Designing a minibinder against a bacterial long-chain-fatty-acid–CoA ligase

The binder covers a largely helical surface of a bacterial long-chain-fatty-acid–CoA ligase, where aromatic and aliphatic side chains lie alongside charged ones. All the structures and binding effects described here are computed, and none has been measured.

Target sequence: MPNPSSYVHPIHFEDFDGFQFERLVFAYHVRAERWQTLEWYGQVGGDLGRDIWGIREDDESVCIQCVNRHKLTFAKIKEDLAKVLSAPHGIPDRFRVVERGTISAGMRDKIKAHVQAAGVKHCDL

Starting binder, 65 residues: SRRRRRHRRVFRLALRLFDLGEEYAKRMRKRMKRNGGTEEDEEALHSFMQSFYAFLENFLFVALQ

At the outset, F11, L15 and F18 on the binder's first helix meet a hydrophobic patch that includes target F21, L24, V25 and Y28. The second helix runs from target F16 to R31. Each step alters the parent, meaning the best design so far.

1. What does D19→S + K33→I do? It is expected to enhance affinity, and both substitutions are carried forward. Binder position 19 gives up its salt bridge to target R100, and binder E22 forms one instead. Binder Y53 gains a hydrogen bond to target D17, while binder L56 leaves target L24. Position 33 makes no lasting contact either way, though its contribution cannot be separated out.

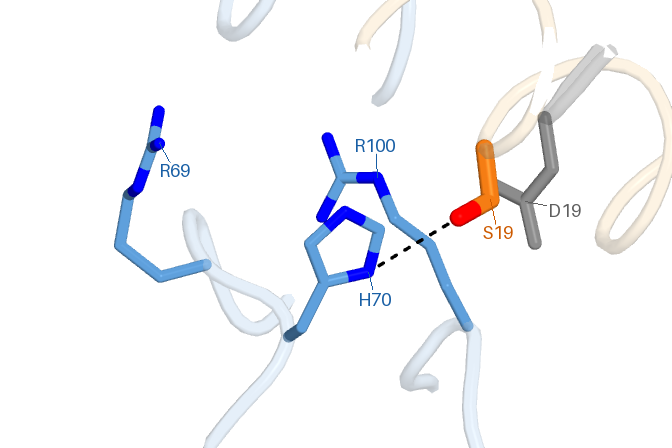
D19→S near target H70 and R100, with the old side chain gray, the new one orange and target residues blue. Dashes in these pictures mark polar contacts in a single prediction; the description keeps to bonds found in a majority of the models.

2. How does L15→Y + F18→Y fare? Predicted affinity falls sharply. In the parent, both first-helix residues touch target F21, and F18 also meets target Q20, L24 and R100. The variant cannot be placed reliably on the target, perhaps because hydroxyl groups are costly to bury in this patch.

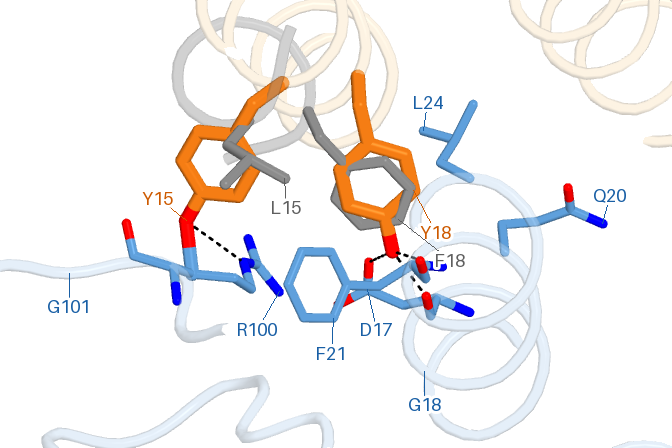
L15→Y + F18→Y among target Q20, F21, L24 and R100.

3. What about Q50→V + L64→M on the second helix? Expected affinity is essentially unchanged, so the parent stays. Valine rests on target F16 as glutamine does, and methionine keeps leucine's contacts with target Y28 and R31 while adding A32. Both appear to be adequate stand-ins.

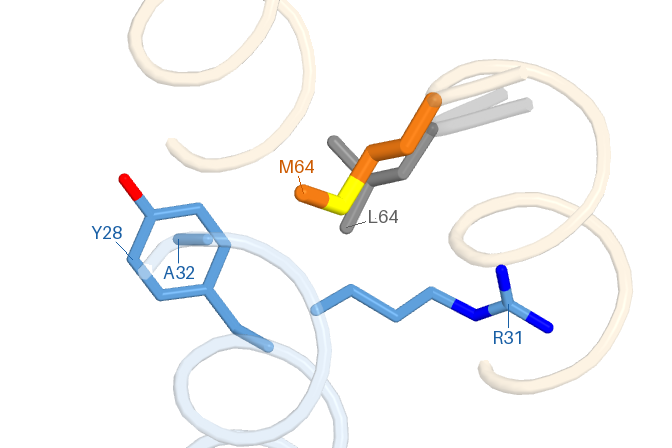
L64→M beside target Y28, R31 and A32.

4. What happens with L15→Y + H46→I? The pair is expected to reduce affinity greatly, and no dependable binding arrangement emerges. The parent's L15 lies against target F21, and its H46 against target P10, F13 and F16. A second setback with tyrosine at 15 suggests a poor fit, but that substitution is never tested alone.

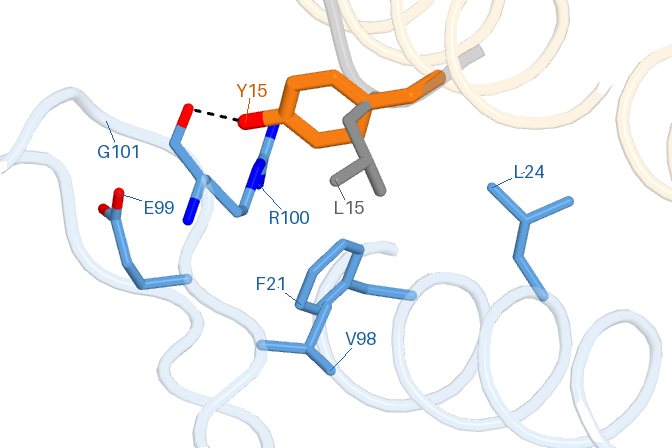
L15→Y with target F21, L24 and V98.

5. Does F18→Y + E57→G change anything? Yes, it is expected to reduce affinity severely, leaving the binder's placement uncertain. Glycine removes a side chain that touches target A27 and forms a salt bridge with target R23, and it may loosen the second helix. Tyrosine's hydroxyl at 18 could equally be responsible.

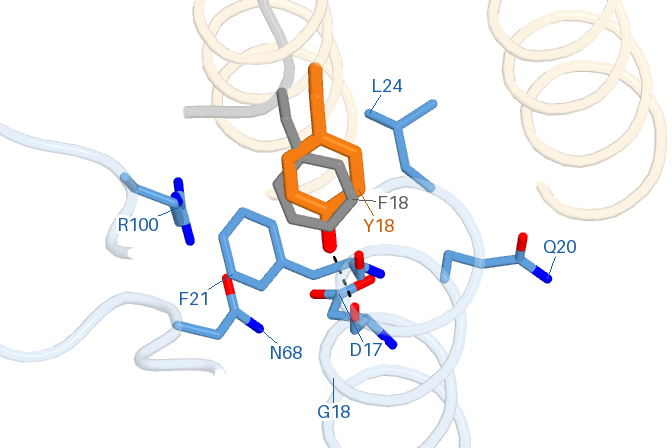
F18→Y amid target D17, Q20, F21 and L24.

6. What comes of H7→F + E57→W? A large loss of affinity is predicted, with no clear way for the binder to dock. In the parent, H7 only grazes target Y28 and A32, whereas E57 sits against target R23 and A27. Tryptophan may be too bulky there, although the two effects are not separated.

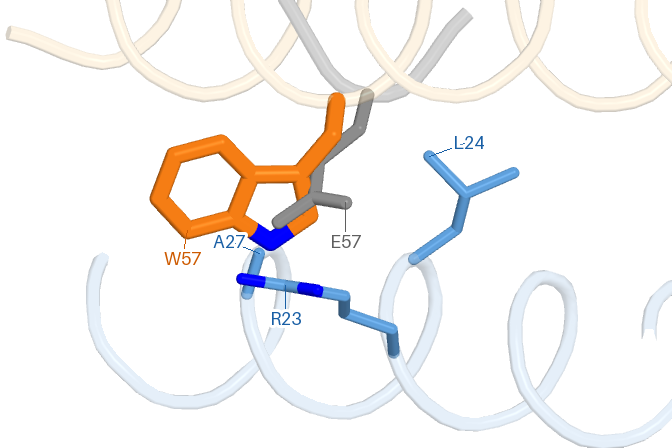
E57→W next to target R23, L24 and A27.

7. How does the design respond to F11→Y + E22→Q? Its expected affinity drops steeply. Binder F11 contacts target V25, Y28 and V98, but tyrosine retains only Y28. Glutamine at 22 exchanges the salt bridge to target R100 for hydrogen bonds to target D17 and R100. The lost hydrophobic packing at 11 is a plausible cause.

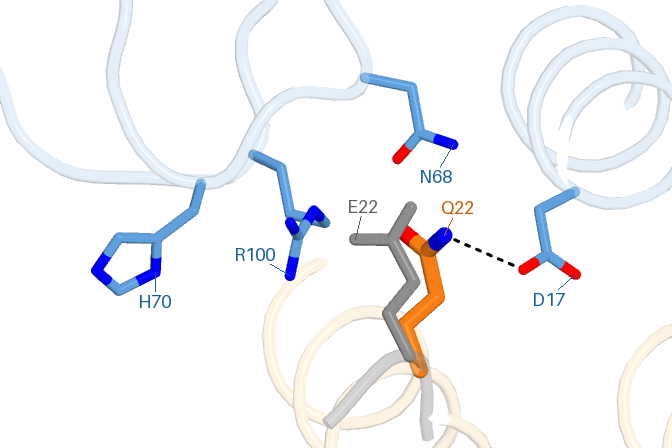
E22→Q alongside target D17 and R100.

8. What is the effect of E43→L + L64→K? These substitutions are expected to reduce affinity. Leucine at 43 makes a new contact with target Y7. Lysine at 64 hydrogen-bonds to the backbone of target R31 but loses target Y28, suggesting that nonpolar cover of that ring is worth more than the added contacts.

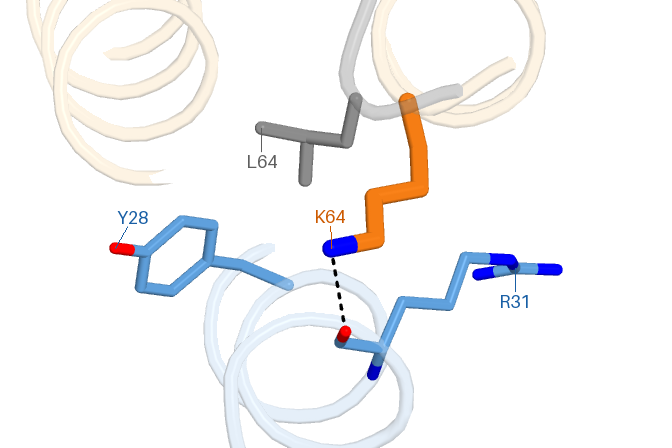
L64→K with target Y28 and R31.

9. Where does L15→M + L60→H lead? It leads to much weaker predicted binding. Methionine keeps target F21 and reaches R100, while histidine keeps target Y28 but loses L24. Binder L64 also slips off target Y28. A polar ring at 60 probably suits this hydrophobic stretch poorly, though methionine may share the blame.

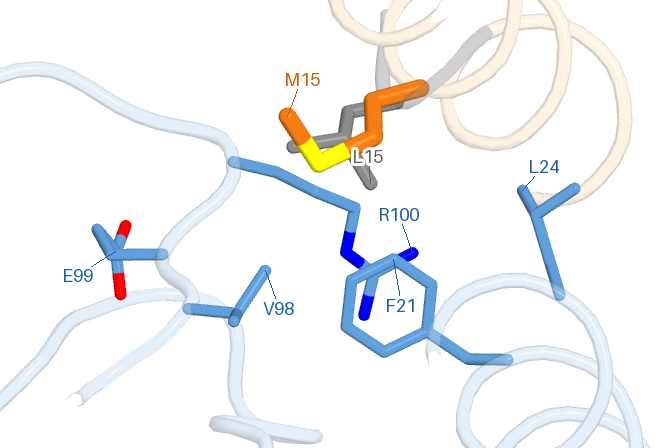
L15→M near target F21, L24 and R100.

10. And R8→F + E22→R? This combination is expected to reduce affinity. Position 8 merely brushes target Y28 with either side chain. Reversing the charge at 22 creates a salt bridge to target D17, but replaces the one to target R100 with a close approach of positive charges, which may be a poor trade.

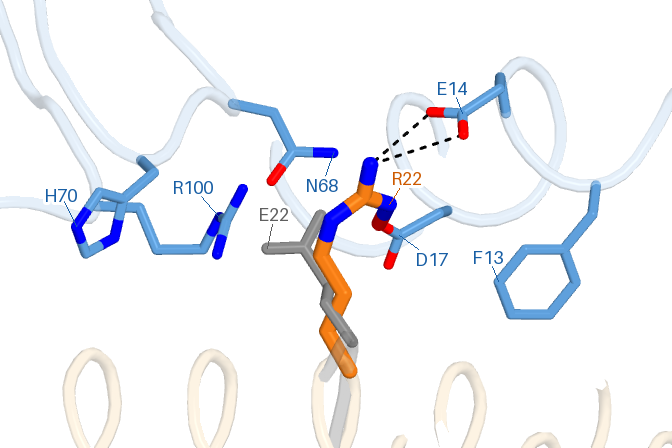
E22→R with target D17, H70 and R100.

11. What does R8→H + E22→Y bring? Modelled affinity stays about level, and the parent is retained. Position 8 still only skims target Y28. Tyrosine lies against target D17 and R100 without a salt bridge, and binder L56 regains target L24. A negative charge at 22 therefore seems dispensable.

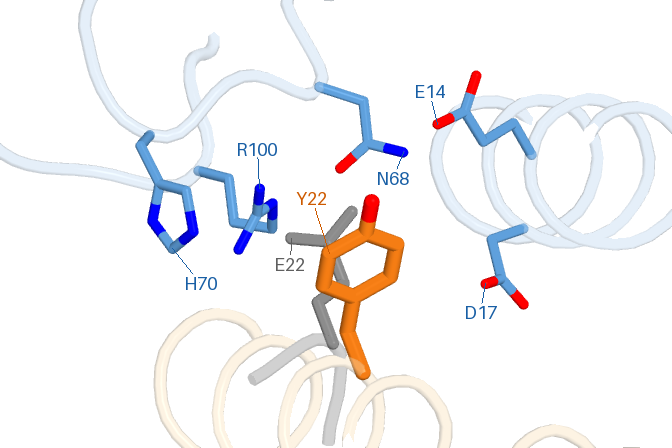
E22→Y beside target D17 and R100.

12. How does R29→W + Q50→D turn out? It is expected to reduce affinity markedly. Tryptophan keeps target F13 and adds H9, aspartate stays on target F16, and binder E22 loses its packing against target R100. These small changes do not explain so large a loss, though a carboxylate beside a phenyl ring may be unfavorable.

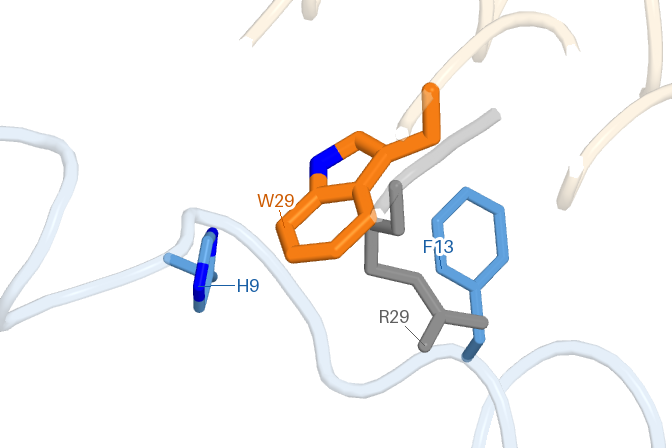
R29→W next to target H9 and F13.

13. What follows from E22→S + E57→Q? The pair is expected to enhance affinity, and this variant becomes the parent. Serine hydrogen-bonds to target D17 and R100, without glutamate's like charge beside D17. Glutamine stays on target R23 without the salt bridge and trades target A27 for L24. The binder shifts, bringing its L15 onto target V98, its F18 onto target D17 and its E23 into a salt bridge with target R100. Relief of repulsion may help, but neither substitution can be credited alone.

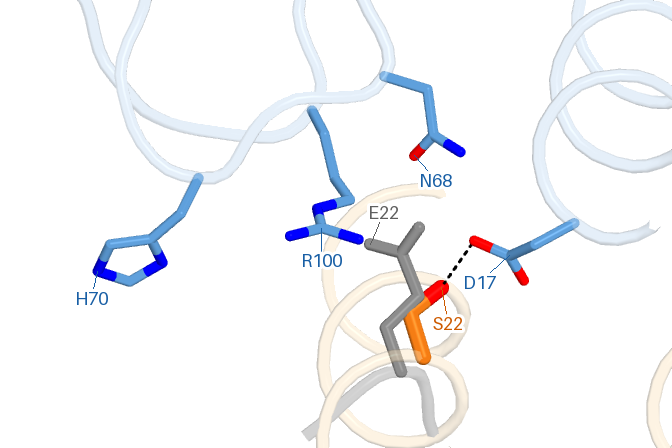
E22→S among target D17, N68, H70 and R100.

14. What does F18→R + S22→D do to this parent? Predicted affinity plunges, and the complex can no longer be modelled with confidence. Arginine puts a charge where a phenyl ring meets target F21 and L24, while aspartate restores an acid at the position facing target D17. Either could disrupt the interface.

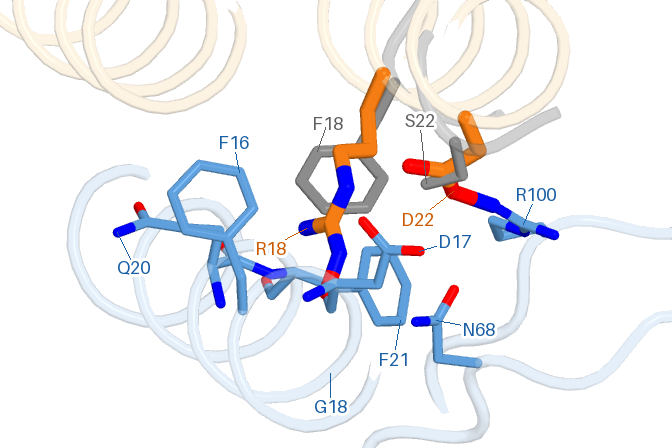
F18→R + S22→D with target D17, Q20, F21 and R100.

15. Does E23→Y + E42→D make a difference? It does, as the pair is expected to reduce affinity. Tyrosine forfeits the salt bridge to target R100 and finds no stable partner. Position 42 only moves its faint contact from target V8 to Y7, so the lost charge pair is the likelier cause.

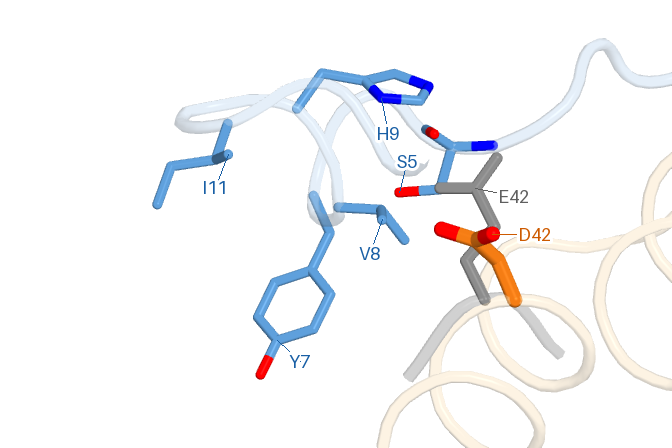
E42→D near target Y7 and V8.

16. What results from H46→W + Y53→H? Little change in affinity is expected, and the parent stands. Tryptophan gives position 46 a contact with target F16. Histidine at 53 keeps target F16 and Q20 but loses the hydrogen bond to target D17. The gains and losses may cancel.

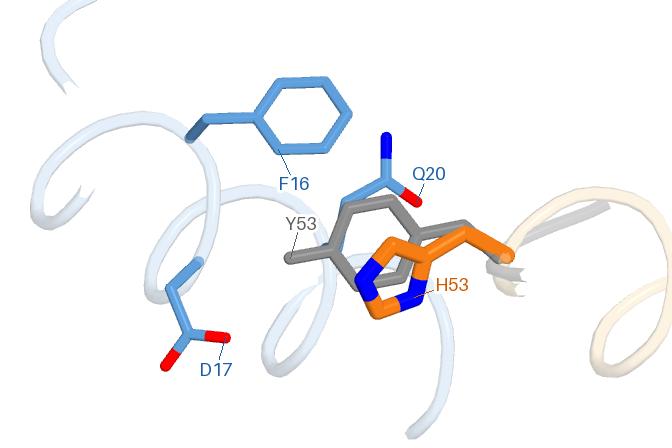
Y53→H beside target F16, D17 and Q20.

17. How does L60→E + F61→I compare? It is expected to reduce affinity strongly. Isoleucine meets target R31 as phenylalanine does, but glutamate loses target L24 and A27, keeping only Y28. Binder L15 also leaves target V98. As with histidine in step 9, polarity at 60 is the probable difficulty.

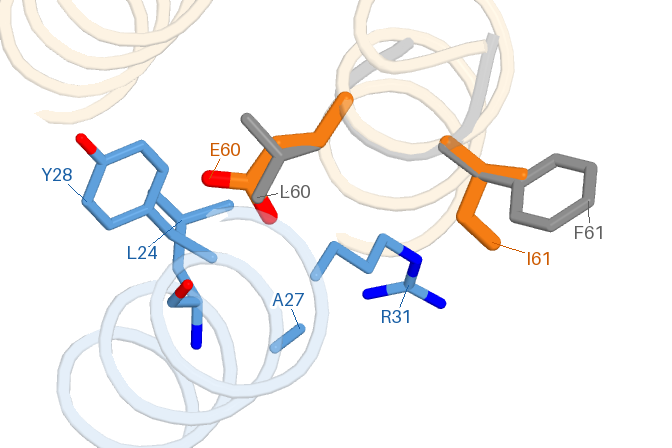
L60→E + F61→I with target L24, A27, Y28 and R31.

The best design overall comes from step 13 and carries D19→S + E22→S + K33→I + E57→Q. Its interface is modelled with confidence, and its predicted affinity is far above that of the starting binder.

Final sequence: SRRRRRHRRVFRLALRLFSLGSEYAKRMRKRMIRNGGTEEDEEALHSFMQSFYAFLQNFLFVALQ

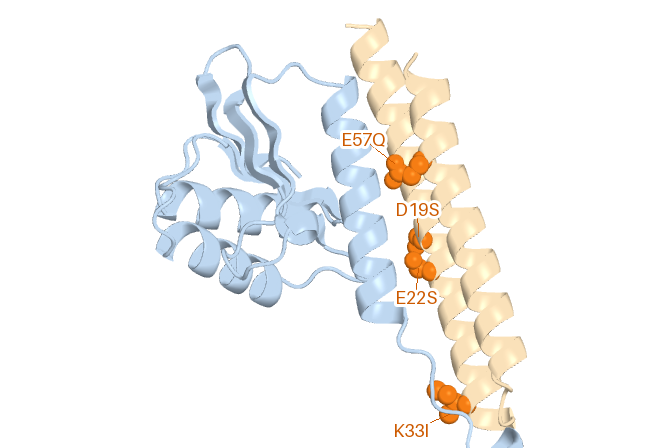
The whole final complex, with the target pale blue, the binder pale orange and side chains that differ from the start as orange spheres.

What, then, does this target want from a binder? The predictions favor a nonpolar core, with binder F11, L15, F18 and L60 covering target F21, L24, V25, Y28 and V98, and leucine or methionine at binder position 64 against target Y28 and R31. Around target D17 and R100, they favor small, neutral side chains at binder positions 19 and 22, with binder E23 supplying the salt bridge and binder Y53 a further hydrogen bond. Glutamine at binder position 57 fits against target R23 without a charge pair.

Because the substitutions come in pairs, what to avoid is an inference. On the binder, the predictions disfavor tyrosine at 11, 15 or 18, arginine at 18, arginine or aspartate at 22, loss of the acid at 23, glycine or tryptophan at 57, polar residues at 60, lysine at 64, and tryptophan at 29 combined with aspartate at 50.